The target was Gar1, an H/ACA RNA-protein complex protein from an unclassified member of Candidatus Micrarchaeota. Its binding site spanned strands and adjoining loops, combining nonpolar side chains, exposed backbone and charged residues.

Target sequence: MFCNLFFRMEFKVVRETAAGILLAPVDHDKPVKTRCPVFLRGRKVAVITETIGRVGKPLYLAKPARGGLAGKKVSTKR

Starting 67-residue minibinder: QEFIKEAVDAFTNEADAQKSPAAMRAVFRQAKKDAERIVRENGLPPSELDRMVTIMDAALIVLIAEQ

Predicted starting complex, target first:
Amino acid sequence: MFCNLFFRMEFKVVRETAAGILLAPVDHDKPVKTRCPVFLRGRKVAVITETIGRVGKPLYLAKPARGGLAGKKVSTKR
Amino acid sequence: QEFIKEAVDAFTNEADAQKSPAAMRAVFRQAKKDAERIVRENGLPPSELDRMVTIMDAALIVLIAEQ
């Protein structure tokens, strides 16, 4: 995936729910688009499916590839 | 569905504008009532209501923590 290839965008996995995992941006940088994968320790662990809220401080919903992600930091780069 | 996303976004933005956790929770209680009405009026399955409430509840927890 080519989303944000020049910038590392980090998120905290704040909750795991039946609807997906909720990601909060760590540094409130630029918006991240849907279908963008996120990685933990070089492995793809989720794909962003929706943004929540308006521009400036959105939350993100992602479809996880595995459980056990709550509290972890994930990013758009490997 | 587009109107479901609009309702969740509207809740999140309105709750984020509040100045206290109690006010945020009041917005959430009203948003749940609105979601129930939307589901009923549009004949949506109960699972859609569950999905809306789950997302809004998770967002509320994050917003309260950021206060």
């Amino acid at each position: 995936m080519f989303c944000n290839l020049f910038f590392r965008m980090e998120f905290k996995v704040v909750r795991e729910t039946a609807a997906g995992i909720l990601l909060a941006p760590v540094d409130h940088d630029k918006p991240v688009k849907t279908r963008c994968p996120v990685f933990l320790r070089g492995r793809k662990v989720a794909v962003i499916t929706e943004t929540i809220g308006r521009v400036g401080k959105p939350l993100y919903l992602a479809k996880p590839a595995r459980g056990g992600l709550a509290g972890k930091k994930v990013s758009t780069k490997r | 569905q587009e109107f479901i996303k609009e309702a969740v976004d509207a809740f999140t933005n309105e709750a984020d504008a509040q100045k206290s956790p109690a006010a945020m929770r009041a917005v959430f209680r009203q948003a749940k009532k609105d979601a129930e009405r939307i589901v009923r009026e549009n004949g949506l399955p109960p699972s859609e209501l569950d999905r809306m409430v789950t997302i809004m509840d998770a967002a509320l927890i994050v917003l309260i923590a950021e206060q």

Helix 1 of the starting binder lay along target residues T51 to R54. Helix 3 covered a nonpolar patch that included target V14, I52, L59 and L61, and also reached target R15, T17, E50 and K57. Nothing was tested in an assay; all structures and effects on binding were computed predictions. Each trial mutated the best design so far, called the baseline, and was compared with it.

## Trial 1: T54->D + I55->T

As a result of T54->D + I55->T in helix 3, predicted affinity toward the target was gained. Binder D54 kept threonine's contact with target T17 and added a hydrogen bond to the backbone of target A18, a role well suited to a short carboxylate. Binder position 55 gave up target A19 and I52 but still touched L61. Binder V8 gained contact with target I52, while binder R51 traded its salt bridge to target E50 for packing against A18 and A19. Neither mutation could be credited alone, and both entered the baseline.

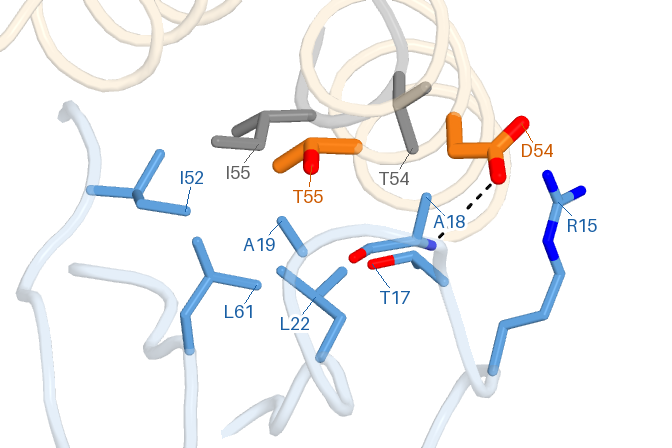
T54->D + I55->T near target T17, A18, I52 and L61, with old side chains in gray, new ones in orange and target residues in blue. Dashes in these pictures mark polar contacts in a single prediction; the text follows the consensus of the predictions, so the two can differ.

## Trial 2: K5->S + D16->Y

When K5->S + D16->Y was engineered into helix 1, the target was predicted to find the binder a far looser partner. Binder K5 had hydrogen-bonded to the backbone of target T51, and binder D16 had formed a salt bridge with target R54. The variant could not be placed reliably, perhaps because serine lacked the reach for one interaction and tyrosine the charge for the other. The baseline was kept.

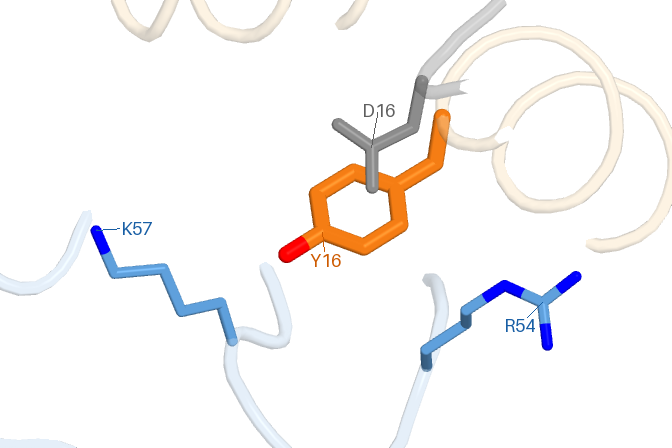
D16->Y beside target R54 and K57.

## Trial 3: E2->N + K5->R

The binder with E2->N + K5->R was a weaker predicted hit than the baseline. In the binder's N-terminal loop, E2 had no stable partner, whereas N2 hydrogen-bonded to target E50. Binder R5 rested against E50 too, without lysine's bond to the target T51 backbone. Binder D54 also gained a salt bridge with target R15. The lost backbone bond may have outweighed these additions, and the pair was set aside.

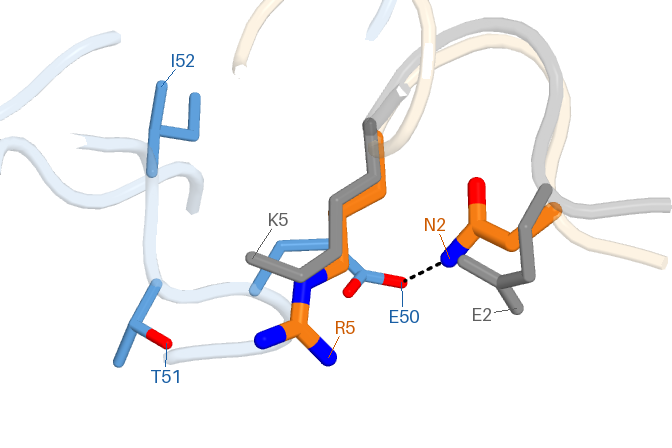
E2->N + K5->R near target E50, T51 and I52.

## Trial 4: D50->T

As a result of D50->T in helix 3, computed affinity was neither appreciably gained nor lost. Both side chains only grazed target A18, suggesting a peripheral position. Binder T12 lost contact with target G53 at no evident cost. The baseline retained D50.

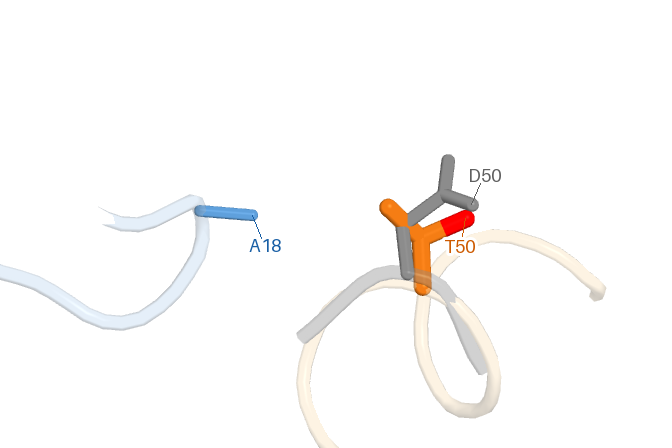
D50->T beside target A18.

## Trial 5: T55->L + E66->Q

With T55->L + E66->Q built into helix 3, the target was expected to find the binder a looser partner. Binder L55 reached target L22 and I52 as well as L61, which threonine already touched. Binder E66 had formed salt bridges with target R54 and K57, but neutral Q66 made only a hydrogen bond to R54. The lost charge pairing may have cost more than the extra packing returned, although leucine itself could have fitted poorly. Neither mutation was kept.

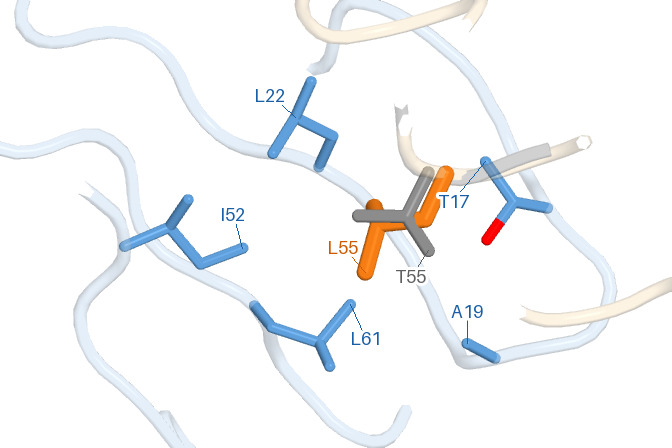
T55->L among target T17, A19, L22, I52 and L61.

## Trial 6: K5->E + R51->D

The binder with K5->E + R51->D was modelled as a far weaker hit than the baseline. Binder K5 in helix 1 had bonded to the target T51 backbone, and binder R51 in helix 3 had lain against target A18 and A19. No dependable binding geometry emerged for the variant. Glutamate could not replace lysine as a hydrogen-bond donor, and both new acids may have been repelled by target E50. The baseline stood.

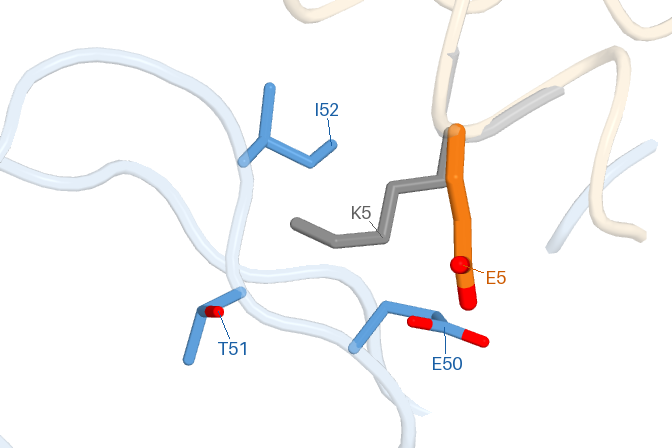
K5->E near target E50, T51 and I52, with the variant overlaid on the baseline pose.

## Trial 7: A58->W + A59->E

As a result of A58->W + A59->E in helix 3, much predicted affinity was lost. Binder A58 had nestled against target R15 and L22, while binder A59 lightly brushed target L22 and L59. The variant's position on the target was uncertain. Tryptophan may have been too bulky for this close approach, or glutamate unsuited to the nearby leucines. Both alanines stayed.

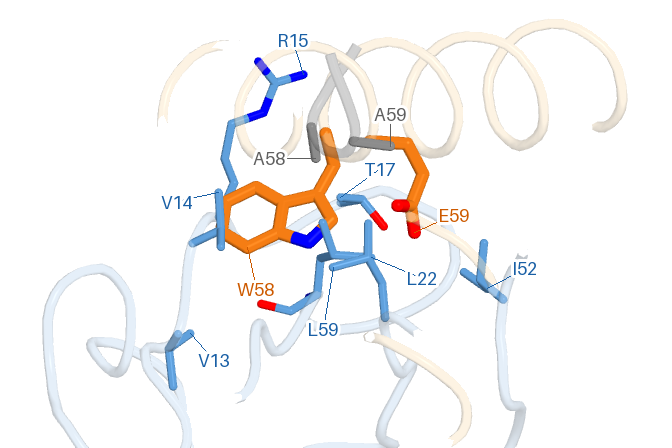
A58->W + A59->E near target V14, R15, L22 and L59, with the variant superimposed on the baseline pose.

## Trial 8: E2->N

When E2->N alone was engineered into the N-terminal loop, the target was predicted to find the binder a tighter partner. Glutamate had made no lasting contact, whereas asparagine hydrogen-bonded to target E50. The neutral amide supplied a donor and probably also relieved repulsion between the two acids. This result implicated K5->R in the loss seen in trial 3. N2 joined the baseline.

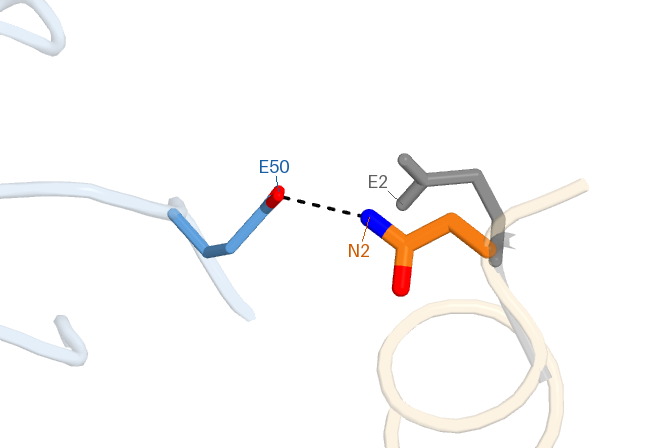
E2->N beside target E50.

## Trial 9: D16->I

The binder with D16->I in helix 1 was a far weaker predicted hit than the baseline. Aspartate had packed against target R54 and paired with its charge, but isoleucine hardly reached it. Binder T12 and L63 also lost their packing against R54, as did binder D9 against target G53. The salt bridge therefore seemed to help organize several contacts around this target loop. D16 was retained.

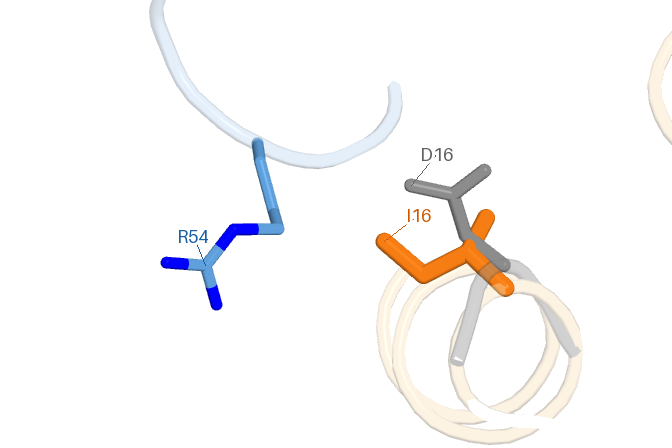
D16->I beside target R54.

## Trial 10: T55->V + I61->E

As a result of T55->V + I61->E in helix 3, modelled affinity was gained. Binder V55 preserved the contact with target L61, replacing threonine's hydroxyl with a methyl group that plausibly suited the nonpolar surface better. Binder I61 had simply rested against target R15, whereas E61 formed a salt bridge with it. Either change could have contributed, and both were carried into the baseline.

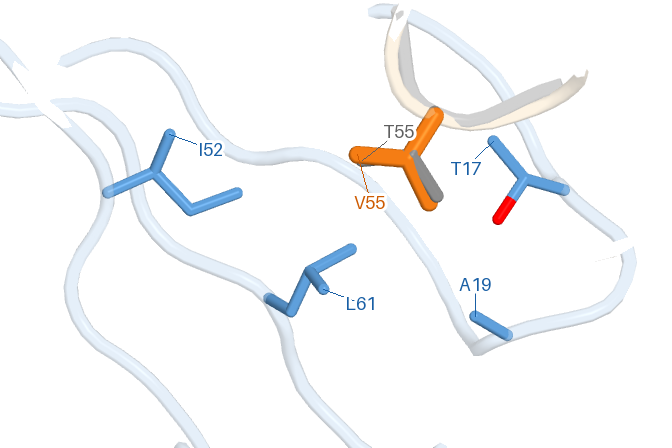
T55->V among target T17, A19, I52 and L61.

## Trial 11: N2->L + K5->R

With N2->L + K5->R introduced near the N-terminus, the target was expected to find the binder a looser partner. Leucine lost asparagine's hydrogen bond to target E50 and found no stable replacement. Arginine again failed to reproduce lysine's backbone bond, only skimming target E50 and T51. A new hydrogen bond from binder N13 to the target R54 backbone apparently did not compensate. The baseline was unchanged.

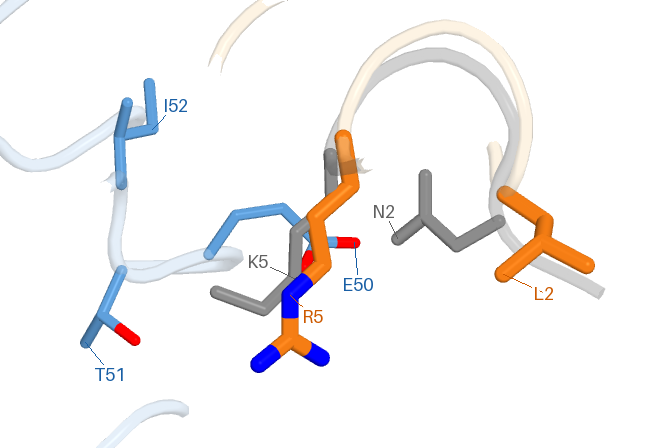
N2->L + K5->R near target E50, T51 and I52.

## Trial 12: D16->E + A58->Q

The binder with D16->E + A58->Q was computed to be a far weaker hit than the baseline. In helix 1, E16 kept the salt bridge to target R54 but not aspartate's packing, and binder D9 lost its packing against target G53. In helix 3, Q58 retained alanine's contacts with target R15 and L22 and added a hydrogen bond to the R15 backbone. These modest changes did not explain so large a drop, though either longer side chain may have disturbed the fit. Neither was adopted.

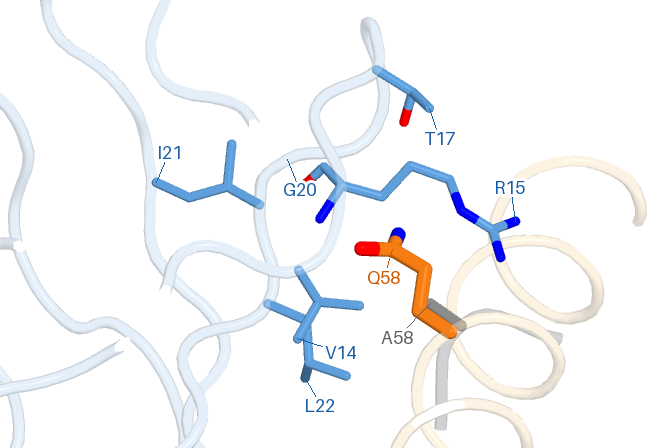
A58->Q among target V14, R15, T17 and L22.

## Trial 13: L63->F + E66->I

As a result of L63->F + E66->I near the end of helix 3, predicted affinity was lost. Binder L63 had leaned on target R54, and binder E66 had paired with target R54 and K57. Neither replacement held a steady contact, and binder D9, T12 and D16 lost packing against target G53 or R54. As in trial 5, removal of the acid was a plausible but unisolated cause. The baseline was kept.

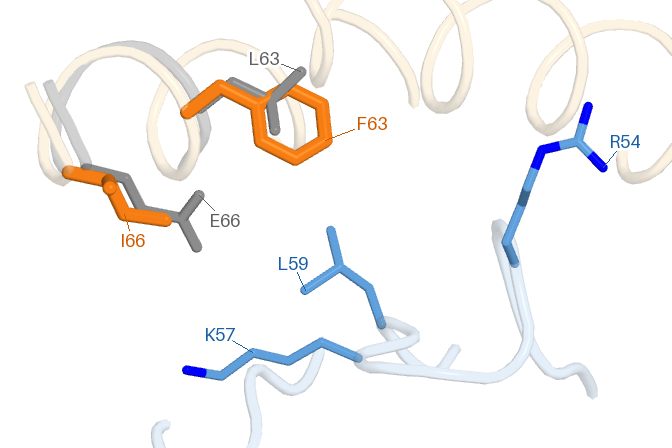
L63->F + E66->I near target R54, K57 and L59.

## Trial 14: T12->E

When T12->E was engineered into helix 1, the target was predicted to find the binder a far looser partner. Glutamate kept threonine's packing against target R54 and added a salt bridge to it. However, binder E66 lost its bridge to target K57, and binder D9 its packing against target G53. Another acid may have competed with binder D16 and E66 around an arginine that was already well paired. T12 stayed.

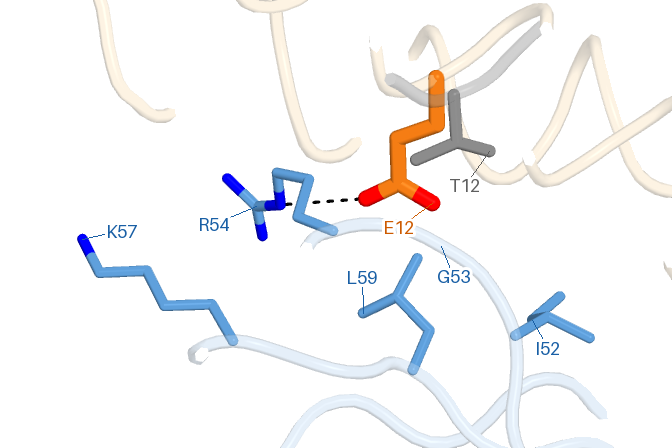
T12->E near target I52, G53, R54 and K57.

## Trial 15: N2->E + L63->K

The binder with N2->E + L63->K was a weaker predicted hit than the baseline. Restoring glutamate to the N-terminal loop removed the hydrogen bond to target E50, reversing trial 8. In helix 3, lysine lost leucine's contact with target R54, possibly through like-charge repulsion. Binder D9, T12 and D16 again lost packing against target G53 or R54. Both mutations were discarded.

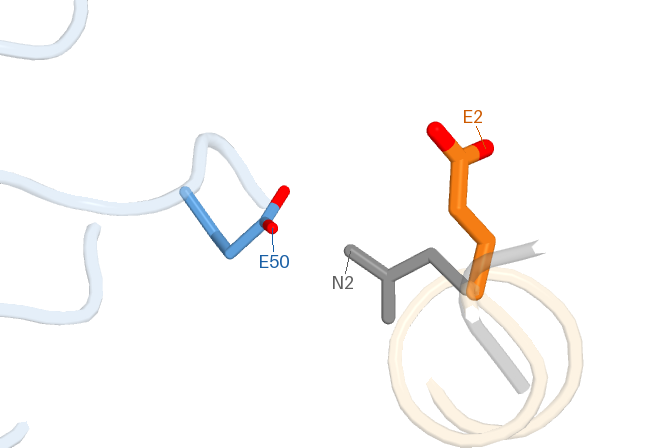
N2->E beside target E50.

## Trial 16: A23->E

As a result of A23->E in helix 2, expected affinity was essentially neither gained nor lost. Neither alanine nor glutamate engaged the target consistently, so the added charge probably lay too far from the interface to matter. The baseline retained A23.

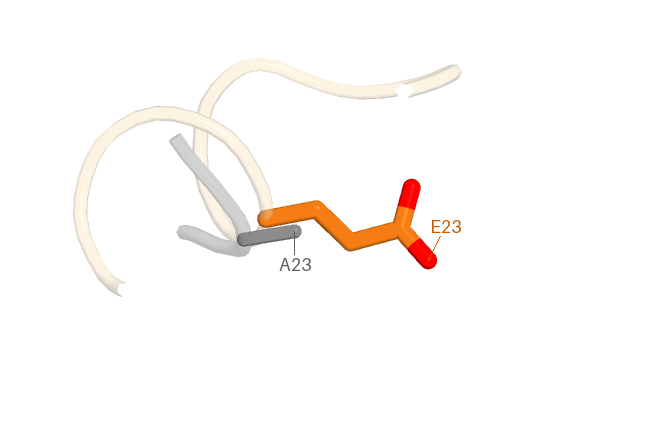
A23->E, with no target residue close enough to be drawn.

## Trial 17: D54->L

With D54->L built into helix 3, the target was predicted to find the binder a far looser partner. Aspartate had sat against target T17 and A18 and hydrogen-bonded to the A18 backbone. Leucine could not form that bond and made only glancing contact with target R15, T17 and A18. Binder R51 also lost target A18, although binder T12 gained target I52. The aspartate appeared to anchor helix 3 to this target loop, and it was retained.

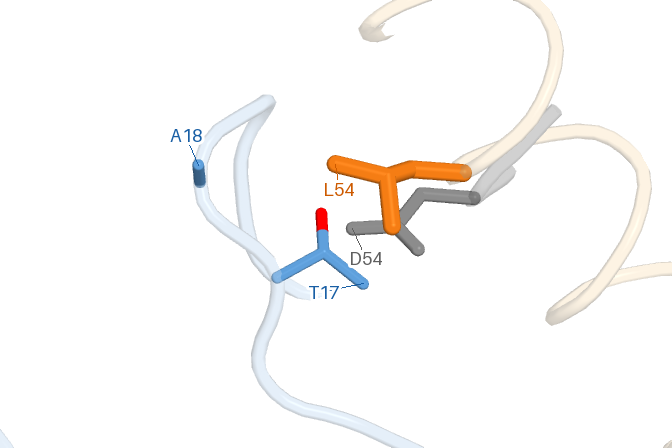
D54->L beside target T17 and A18.

## Final design and target preferences

The best design was the trial 10 variant, which carried E2->N + T54->D + I55->V + I61->E relative to the start. It was predicted to bind far better than the starting design, with a confidently modelled interface.

Final sequence: QNFIKEAVDAFTNEADAQKSPAAMRAVFRQAKKDAERIVRENGLPPSELDRMVDVMDAALEVLIAEQ

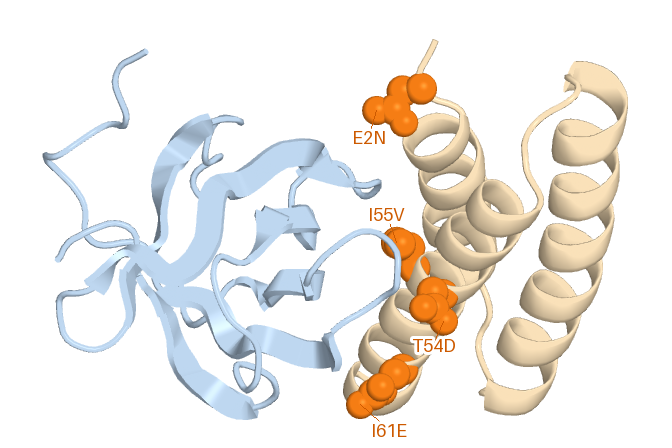
The final complex, with the target in pale blue, the binder in pale orange and side chains that differ from the start as orange spheres.

Along the binder's N-terminal loop and helix 1, the predictions favored precise polar contacts: a neutral amide at position 2 for target E50, lysine at 5 for the target T51 backbone, and aspartate at 16 for target R54. Binder V8 and D9 engaged target I52 and G53, respectively, but were never varied.

Along helix 3, they favored aspartate at 54 for the target A18 backbone, with binder R51 packed alongside. Compact nonpolar residues at binder 55, 58 and 62 covered target V14, L22, L59 and L61, and binder L63 met target R54. Glutamates at binder 61 and 66 paired with target R15, R54 and K57. Apart from position 54, support for these choices came from paired mutations or contacts alone.

The predictions disfavored arginine at binder position 5, nonpolar replacements for D16 or D54, and an extra acid at 12. Variants that enlarged binder A58 or replaced L63 or E66 also fared worse, always alongside a second mutation. Overall, the predictions favored side chains of the right length and charge that added polar contacts without displacing those already in place.